The surface that this nanobody covered was a largely helical face of an XRE family transcriptional regulator from Micrococcales. It combined small and hydrophobic side chains with a short polar loop and a few charges at the edges.

The target sequence, which may be one domain of the full protein, was: MDHINTKQISDKVASAIARNDRSLASVAEAVGIPKTTFNRKINGRTDFYMGELIAIAVALGVGLDEFVPDNVPMHVRAAA

The starting nanobody sequence was: EVQLVESGGGLVQAGGSLRLSCVASGIDLSEDVVAWYRQPPGNERDWVATILLDKTFYADSVKGRFTVSRDNAKNTLYLQMNSLEPEDTATYYCWDKDQRIWGQGTLVTVSS

The predicted pose of the binder on its target:
Amino acid sequence: MDHINTKQISDKVASAIARNDRSLASVAEAVGIPKTTFNRKINGRTDFYMGELIAIAVALGVGLDEFVPDNVPMHVRAAA
Amino acid sequence: EVQLVESGGGLVQAGGSLRLSCVASGIDLSEDVVAWYRQPPGNERDWVATILLDKTFYADSVKGRFTVSRDNAKNTLYLQMNSLEPEDTATYYCWDKDQRIWGQGTLVTVSS
């Protein structure tokens, strides 16, 4: 069962990967999780841990704020 | 061996529609990150759209007009292009990010 919060974050992560010249396998490897686990999280079936989101941001060279859903209060988005 | 073959390009009038196909052989596209790029004459190759599992992403310039999709049974990536404009004129390439291969390209010319 997909939750809106999980899907929104997963969509943001997927969008960041799509804009970068990286495969799903290469990002999963850089983050240190199995590709099958990564695919479930990208599909919104399970949540990303914060440590995983940070590792993804580092691997892609993007700010963590790219993964914050649009409906999150501005002070939280700015700190990310 | 591993190959991507684009087809469906041609000459079309502004406002028209065209559907491009990218058929893969030697690989299974179903779990790869696969994208459409285009290269306008005399310019660099630009990102158009990406399909990543069940999710689709588009460049702002094509959002609402183009739709990327994948038919896993036919191992084929599609790009449906509607409301075509002269600035859409380019050679369109499919790109498999996992296999790191490009297709040969198919030329789309949009006349005014």
């Amino acid at each position: 069962m997909d939750h809106i919060n999980t899907k929104q974050i997963s969509d943001k992560v997927a969008s960041a990967i799509a804009r970068n010249d990286r495969s799903l396998a290469s990002v999963a490897e850089a983050v240190g999780i199995p590709k099958t686990t990564f695919n479930r999280k990208i599909n919104g079936r399970t949540d990303f841990y914060m440590g995983e989101l940070i590792a993804i941001a580092v691997a892609l060279g993007v700010g963590l704020d790219e993964f914050v859903p649009d409906n999150v209060p501005m002070h939280v988005r700015a700190a990310a | 061996e591993v190959q991507l073959v684009e087809s469906g390009g041609g000459l079309v009038q502004a406002g028209g529609s065209l559907r491009l196909s990218c058929v893969a052989s030697g690989i299974d596209l179903s779990e790869d990150v696969v994208a459409w790029y285009r290269q306008p004459p005399g310019n660099e190759r630009d990102w158009v759209a990406t399909i990543l599992l069940d999710k689709t992403f588009y460049a702002d310039s094509v959002k609402g007009r183009f739709t990327v999709s994948r038919d896993n049974a036919k191992n084929t990536l599609y790009l449906q292009m509607n409301s075509l404009e002269p600035e859409d004129t380019a050679t369109y390439y499919c790109w498999d990010k996992d296999q790191r291969i490009w297709g040969q390209g198919t030329l789309v010319t949009v006349s005014s």

Residues are numbered sequentially along each chain, without an antibody numbering scheme. All structures and binding effects described here were computed, and none should be taken as an experimental result.

At the start, the binder's CDR2 lay against the target helix bearing Asp11, Ala14, Ser15 and Ala18, and reached across to Leu24, Asn39 and Ile42. CDR1 touched the target's Leu24, while CDR3 met its loop from Asn20 to Ser23. This design served as the first lead, and each round was built on and compared with the current lead.

## Round 1: L52Y and F57Q

With L52Y and F57Q included, the binder was predicted to underperform the current lead. In CDR2, Leu52 had nestled against the target's Ala14, Ile17 and Leu24, and Phe57 had covered its Ala14, Ser15 and Ala18. The variant could not be placed reliably on the target. Tyrosine may have been too bulky, or glutamine too polar, but the two effects could not be separated. The starting design remained the lead.

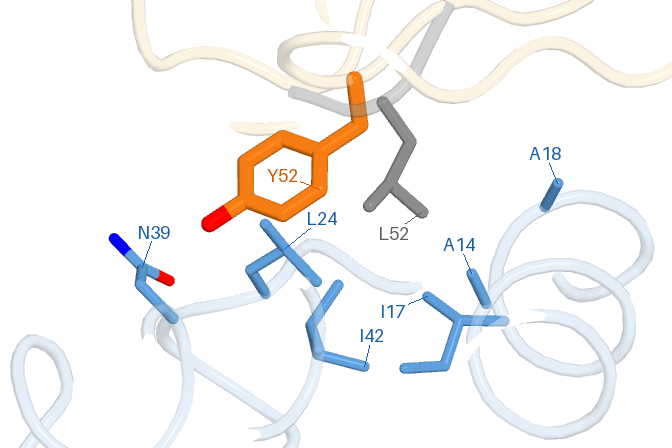
L52Y laid onto the earlier design's pose, with the old side chain in gray, the new one in orange, and target residues including Ala14, Ile17 and Leu24 in blue. These views use one predicted model apiece and draw its polar contacts as dashes; the text follows the consensus of the predictions, so the two can differ.

## Round 2: D98W

The binder bearing D98W was predicted to stick to the target better than the current lead. Asp98, in CDR3, had touched only the target's Ser23, whereas tryptophan spread over Leu24, Ala25, Ala28, Lys35 and Phe38. Burying this largely nonpolar surface under a broad ring probably explained the gain.

The rest of the binder also adjusted. Framework residue Trp47 met the target's Ala18 and Arg19, and Glu31 gained a backbone hydrogen bond with the target's Asn39. Meanwhile Leu52 and Leu53 left the target's Leu24, and Lys55 no longer rested against its Ile42. D98W was carried forward.

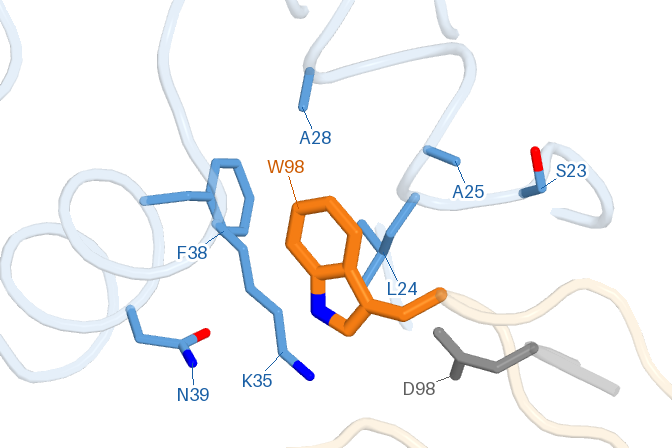
D98W with target residues including Ser23, Leu24, Ala25, Ala28, Lys35 and Phe38.

## Round 3: K55R

The short version for K55R was that predicted binding probably did not change. Lys55, in CDR2, had formed a salt bridge with the target's Asp11 and a hydrogen bond to the backbone of Ile42, while sitting near the like charge of Lys7. Arginine preserved this arrangement, suggesting that either long, positive side chain could serve. Elsewhere, the binder's Lys97 gained contacts while Glu31 and Leu53 lost some. The lead kept Lys55.

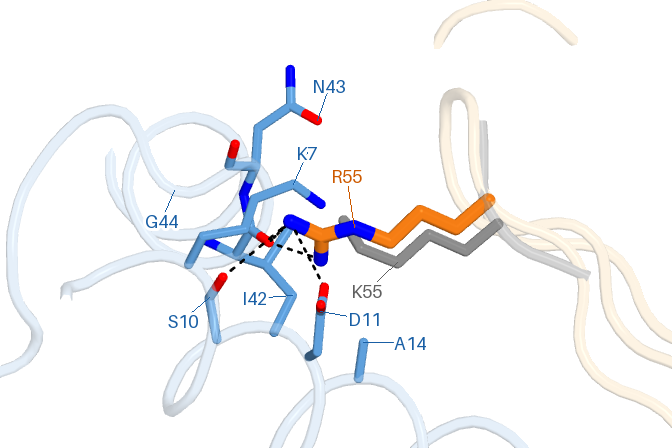
K55R with target residues including Lys7, Asp11 and Ile42.

## Round 4: L53E and F57Q

What L53E and F57Q did to predicted binding was weaken it. The binder's Leu53, in CDR2, had rested against the target's Ile42 and Asn43, and Phe57 against Ala14, Ser15 and Ala18. No dependable bound arrangement emerged for the variant. Both substitutions put polar groups where hydrophobic ones had been, which may have made burial more costly. F57Q had also been present in round 1, but without a test on its own it could not be assigned the blame. Neither substitution was kept.

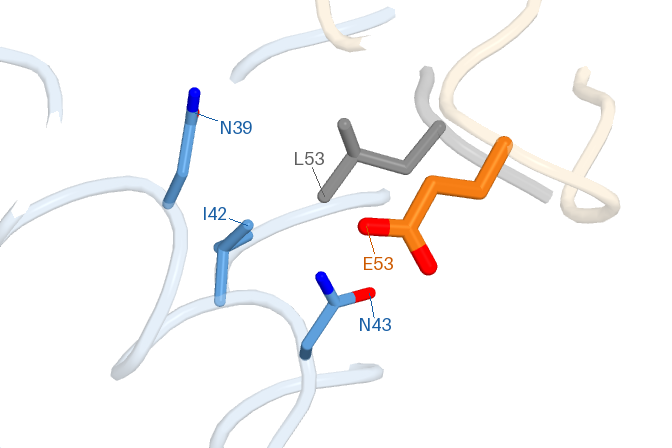
L53E laid onto the earlier design's pose, with the target's Asn39, Ile42 and Asn43.

## Round 5: F57M

All told, the F57M variant was predicted to bind the target far more weakly. The binder's Phe57 had lain across the target's Ala14, Ser15 and Ala18, and with methionine there the model found no convincing fit. Methionine is also hydrophobic, so that property alone was apparently insufficient. Its flexible chain may have matched this shallow stretch of helix poorly. Phe57 stayed.

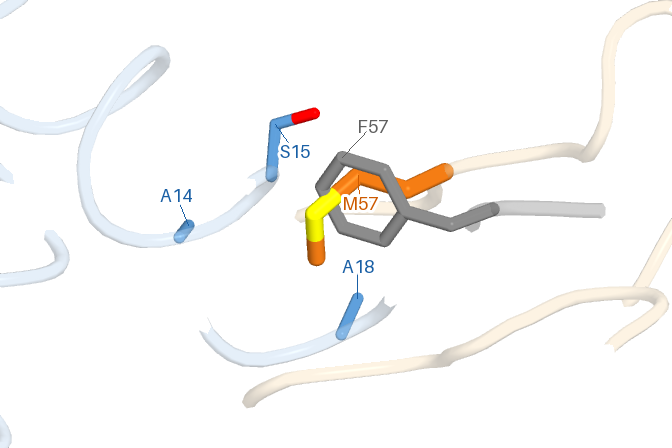
F57M with the target's Ala14, Ser15 and Ala18.

## Round 6: F57Y

The F57Y variant came out level with the current lead in predicted affinity. Tyrosine covered the target's Ala14, Ser15 and Ala18 just as phenylalanine had, and its added hydroxyl seemed to bring neither benefit nor penalty. The binder's Lys97 gained a hydrogen bond to the backbone of the target's Ile17, while Glu31 lost its bond with Asn39. The lead was unchanged.

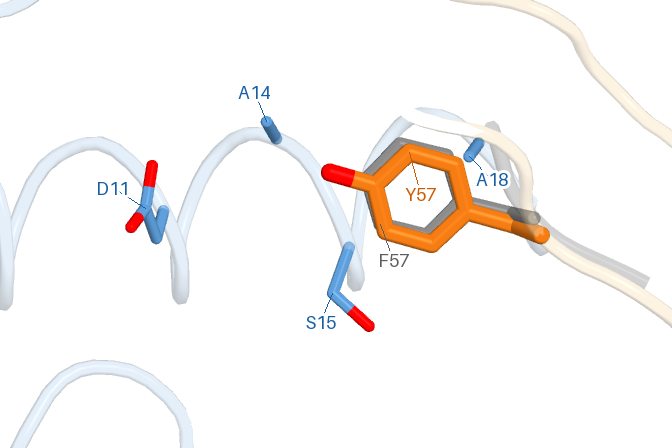
F57Y with the target's Asp11, Ala14, Ser15 and Ala18.

## Round 7: V33T

With V33T included, the binder was expected to outbind the current lead. Threonine has nearly the shape of valine, with a hydroxyl replacing one methyl group, and at this CDR1 position both touched the target's Leu24. No new contact appeared, and the binder's Leu53 drew away from the target's Ile42 and Asn43, so the contacts did not explain the improvement. V33T joined D98W in the lead.

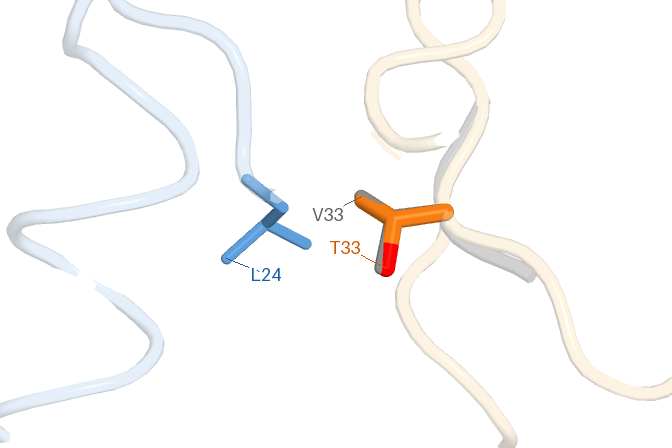
V33T with the target's Leu24.

## Round 8: T33K and R100S

The binder bearing T33K and R100S was predicted to hold the target far less well than the current lead. Thr33 had sat against the target's Leu24, and Arg100, in CDR3, had touched and hydrogen-bonded to its Ser23. The variant's position on the target was left uncertain. A long, charged lysine may have fitted badly beside the leucine, and serine may have been too short to stand in for arginine. Either could have caused the loss, and both were discarded.

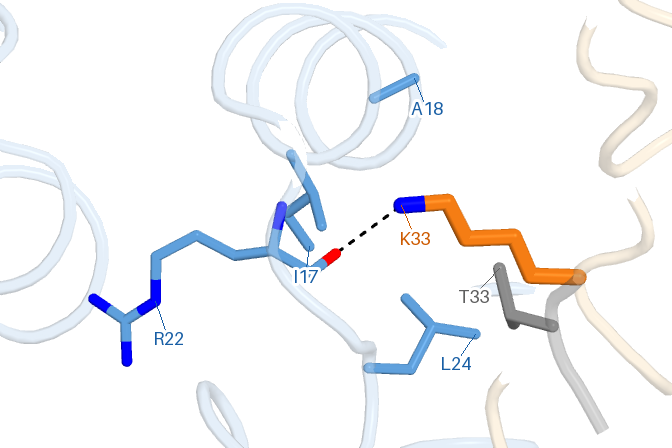
T33K with the target's Ile17, Ala18, Arg22 and Leu24.

## Round 9: F57V

For F57V, the prediction in brief was likely worse binding. Where the binder's phenylalanine had spanned the target's Ala14, Ser15 and Ala18, valine reached only Ala18. In this pose the smaller side chain seemed to leave part of the helix uncovered, and renewed contact between the binder's Leu53 and the target's Asn43 did not compensate. The lead retained Phe57.

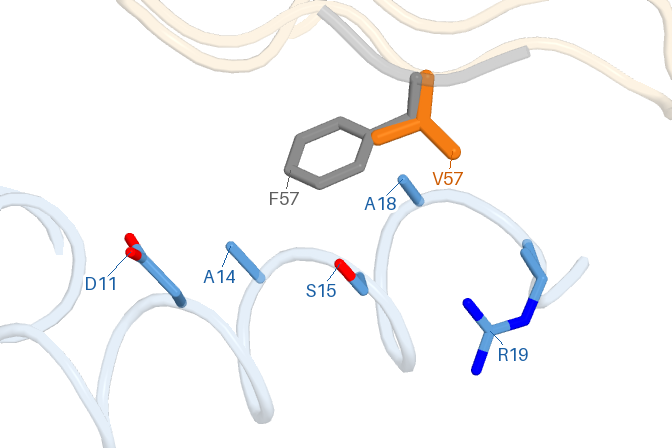
F57V with target residues including Ala14, Ser15 and Ala18.

## Round 10: F57V and W98D

The predicted effect of F57V and W98D together was to strengthen binding greatly. The binder's Val57 now reached the target's Ala14, Ser15 and Ala18. Position 98 gave up the broad tryptophan contact, and the restored aspartate touched and hydrogen-bonded to the target's Ser23.

CDR1 changed partners as well. Thr33 exchanged side-chain contact with the target's Leu24 for a hydrogen bond to that residue's backbone and contact with Ser23. Glu31 took over from the binder's Asp32 in a salt bridge with the target's Lys35, and the binder's Tyr37 lost a hydrogen bond to the target's Asp21.

This variant differed from that of round 9 only by W98D, so aspartate was clearly preferred once Thr33 and Val57 were present, reversing the preference of round 2. Removing the large ring may have let the binder settle into a position that suited both smaller residues. Whether valine itself improved on phenylalanine in this setting was not tested. Both substitutions were carried forward.

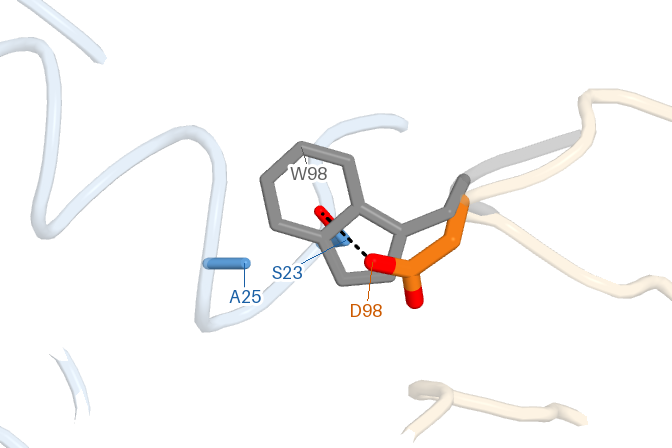
W98D, with the old binder laid onto the new pose, beside the target's Ser23 and Ala25.

## Round 11: V57H

Overall, the V57H variant was computed to bind much more weakly. Histidine touched the same target residues as the binder's valine had: Ala14, Ser15 and Ala18. The visible losses lay in CDR1, where Glu31 lost its salt bridge with the target's Lys35 and Thr33 lost its hold on Ser23 and the Leu24 backbone. The larger, more polar ring may have shifted the binder enough to disturb these distant interactions. Val57 stayed.

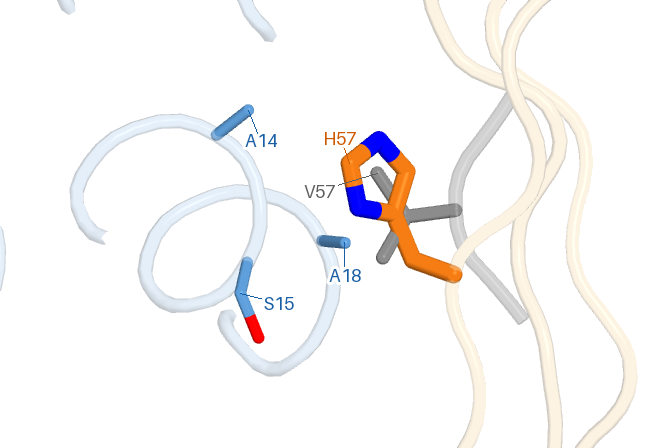
V57H with the target's Ala14, Ser15 and Ala18.

## Round 12: T50W

The T50W variant showed a large loss in predicted affinity. Thr50, in CDR2, had lain against the target's Ala18 and hydrogen-bonded to its backbone. With tryptophan, the complex could not be modelled with confidence. The substitution removed the hydroxyl and added considerable bulk at what was probably a close-fitting spot. It was not kept.

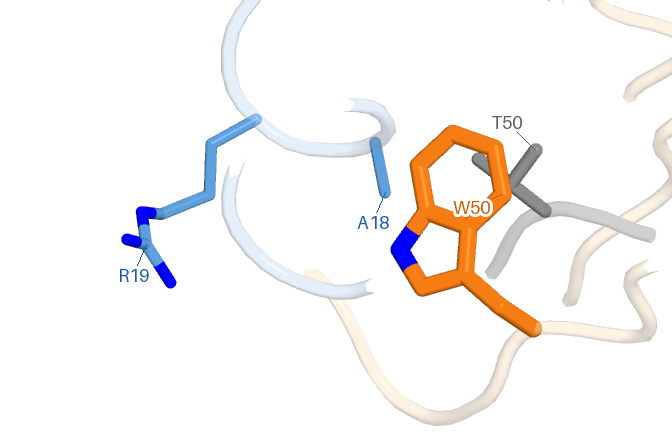
T50W with the target's Ala18 and Arg19.

## Round 13: D98L

With D98L in place, the binder was expected to fall far short of the current lead. Its Asp98 had hydrogen-bonded to the target's Ser23, and the leucine variant yielded no trustworthy bound structure. Leucine's side chain cannot make that bond, and it presumably could not supply the broad coverage that tryptophan had offered in the earlier setting. Asp98 was retained.

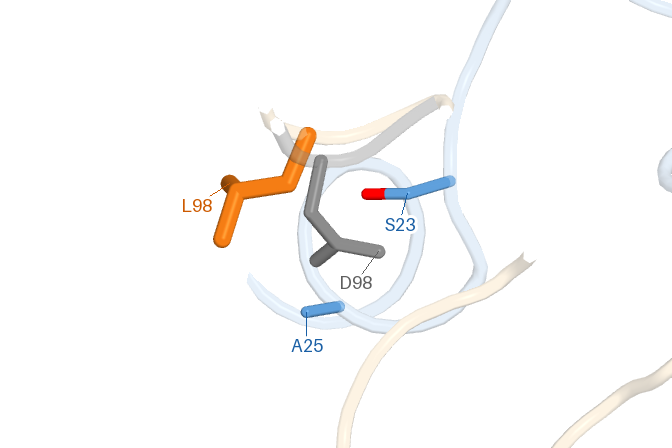
D98L laid onto the earlier design's pose, with the target's Ser23 and Ala25.

## Round 14: R100K

The binder bearing R100K was predicted to stick to the target about as well as the current lead. Its Arg100 had hydrogen-bonded to the backbone of the target's Asp21, whereas lysine made no lasting contact. That bond therefore appeared to contribute little, although the value of the positive charge itself remained open. The lead kept Arg100.

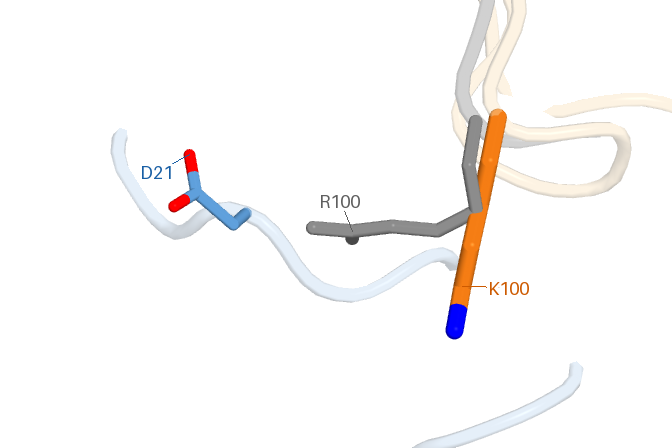
R100K with the target's Asp21.

## Round 15: L52T

In short, L52T was predicted to make binding much worse. The binder's Leu52 had fitted among the target's Ala14, Ile17, Ala18 and Leu24, and with threonine no well-defined complex was obtained. A shorter, more polar side chain would probably leave this hydrophobic site underfilled. Leu52 stayed.

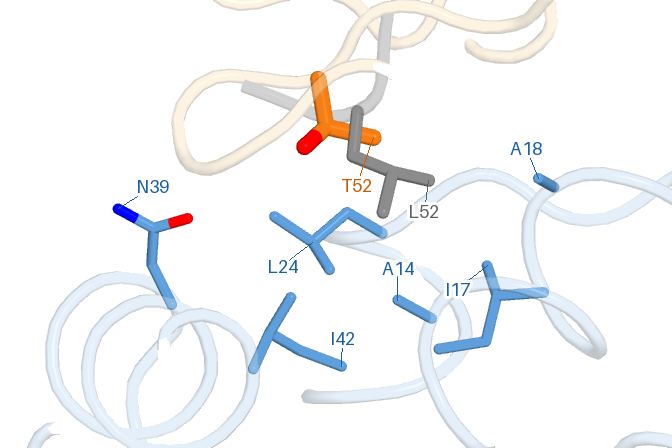
L52T laid onto the earlier design's pose, with target residues including Ala14, Ile17, Ala18 and Leu24.

## Round 16: D54N and D98I

Together, D54N and D98I sharply weakened predicted binding. Asp54, in CDR2, had hydrogen-bonded to the target's Asn39, and Asp98 to its Ser23. The model could not settle on a placement for the variant. Asparagine can still form hydrogen bonds, while the isoleucine side chain cannot, so D98I was a plausible cause in light of round 13. Neither substitution was tested alone, however, and neither was kept.

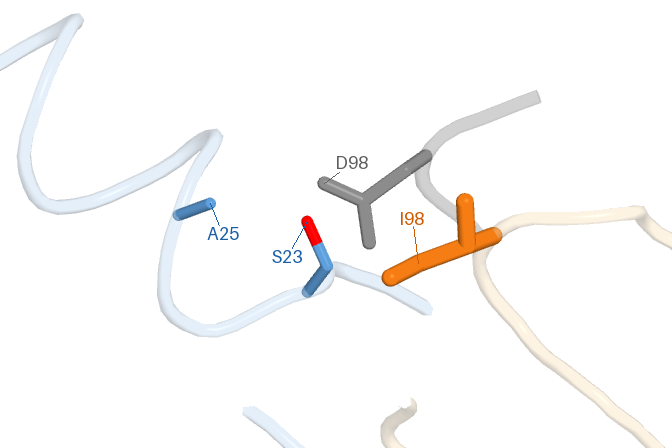
D98I with the target's Ser23 and Ala25.

## The resulting design

The best design overall came from round 10. It differed from the start only by V33T and F57V, since position 98 had returned to aspartate. It was predicted to bind far better than the starting nanobody, with moderate confidence in the modelled interface.

Its sequence was: EVQLVESGGGLVQAGGSLRLSCVASGIDLSEDTVAWYRQPPGNERDWVATILLDKTVYADSVKGRFTVSRDNAKNTLYLQMNSLEPEDTATYYCWDKDQRIWGQGTLVTVSS

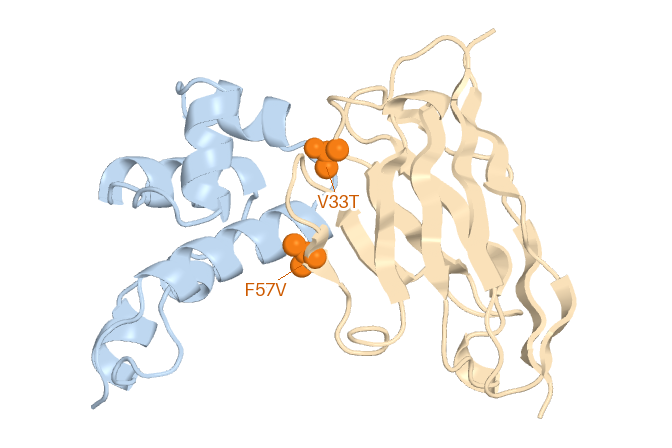
The whole final complex, with the target in pale blue, the binder in pale orange, and the side chains changed by V33T and F57V as orange spheres.

## What the target wanted from a binder

The predictions favored close-fitting hydrophobic contact along the target's helix from Ala14 to Ala18. The binder supplied it with leucine at position 52, which also reached the target's Leu24, and with valine at 57, where phenylalanine or tyrosine had served alongside Trp98. Small, hydroxyl-bearing Thr50 and framework Trp47 both touched the target's Ala18 and hydrogen-bonded to its backbone.

Around this core, the predictions favored polar partners. Threonine at binder position 33 bonded to the backbone of the target's Leu24, and aspartate at 98 to its Ser23. A positive side chain at 55, either lysine or arginine, paired with the target's Asp11. The binder's Lys97 bonded to the target backbone between Ile17 and Arg22, its Glu31 paired with Lys35, and its Leu53 and Asp54 met Asn39, although none of these was tested individually. Position 100 accepted arginine or lysine.

The predictions argued against tryptophan at 50, threonine at 52, methionine or histidine at 57, and leucine at 98. Glutamine at 57, tyrosine at 52, glutamate at 53, lysine at 33 and isoleucine at 98 were also suspect, but appeared only in pairs. Above all, the predictions favored choosing positions 57 and 98 together: valine at 57 was a liability alongside Trp98, yet belonged to the best design alongside Asp98 and Thr33.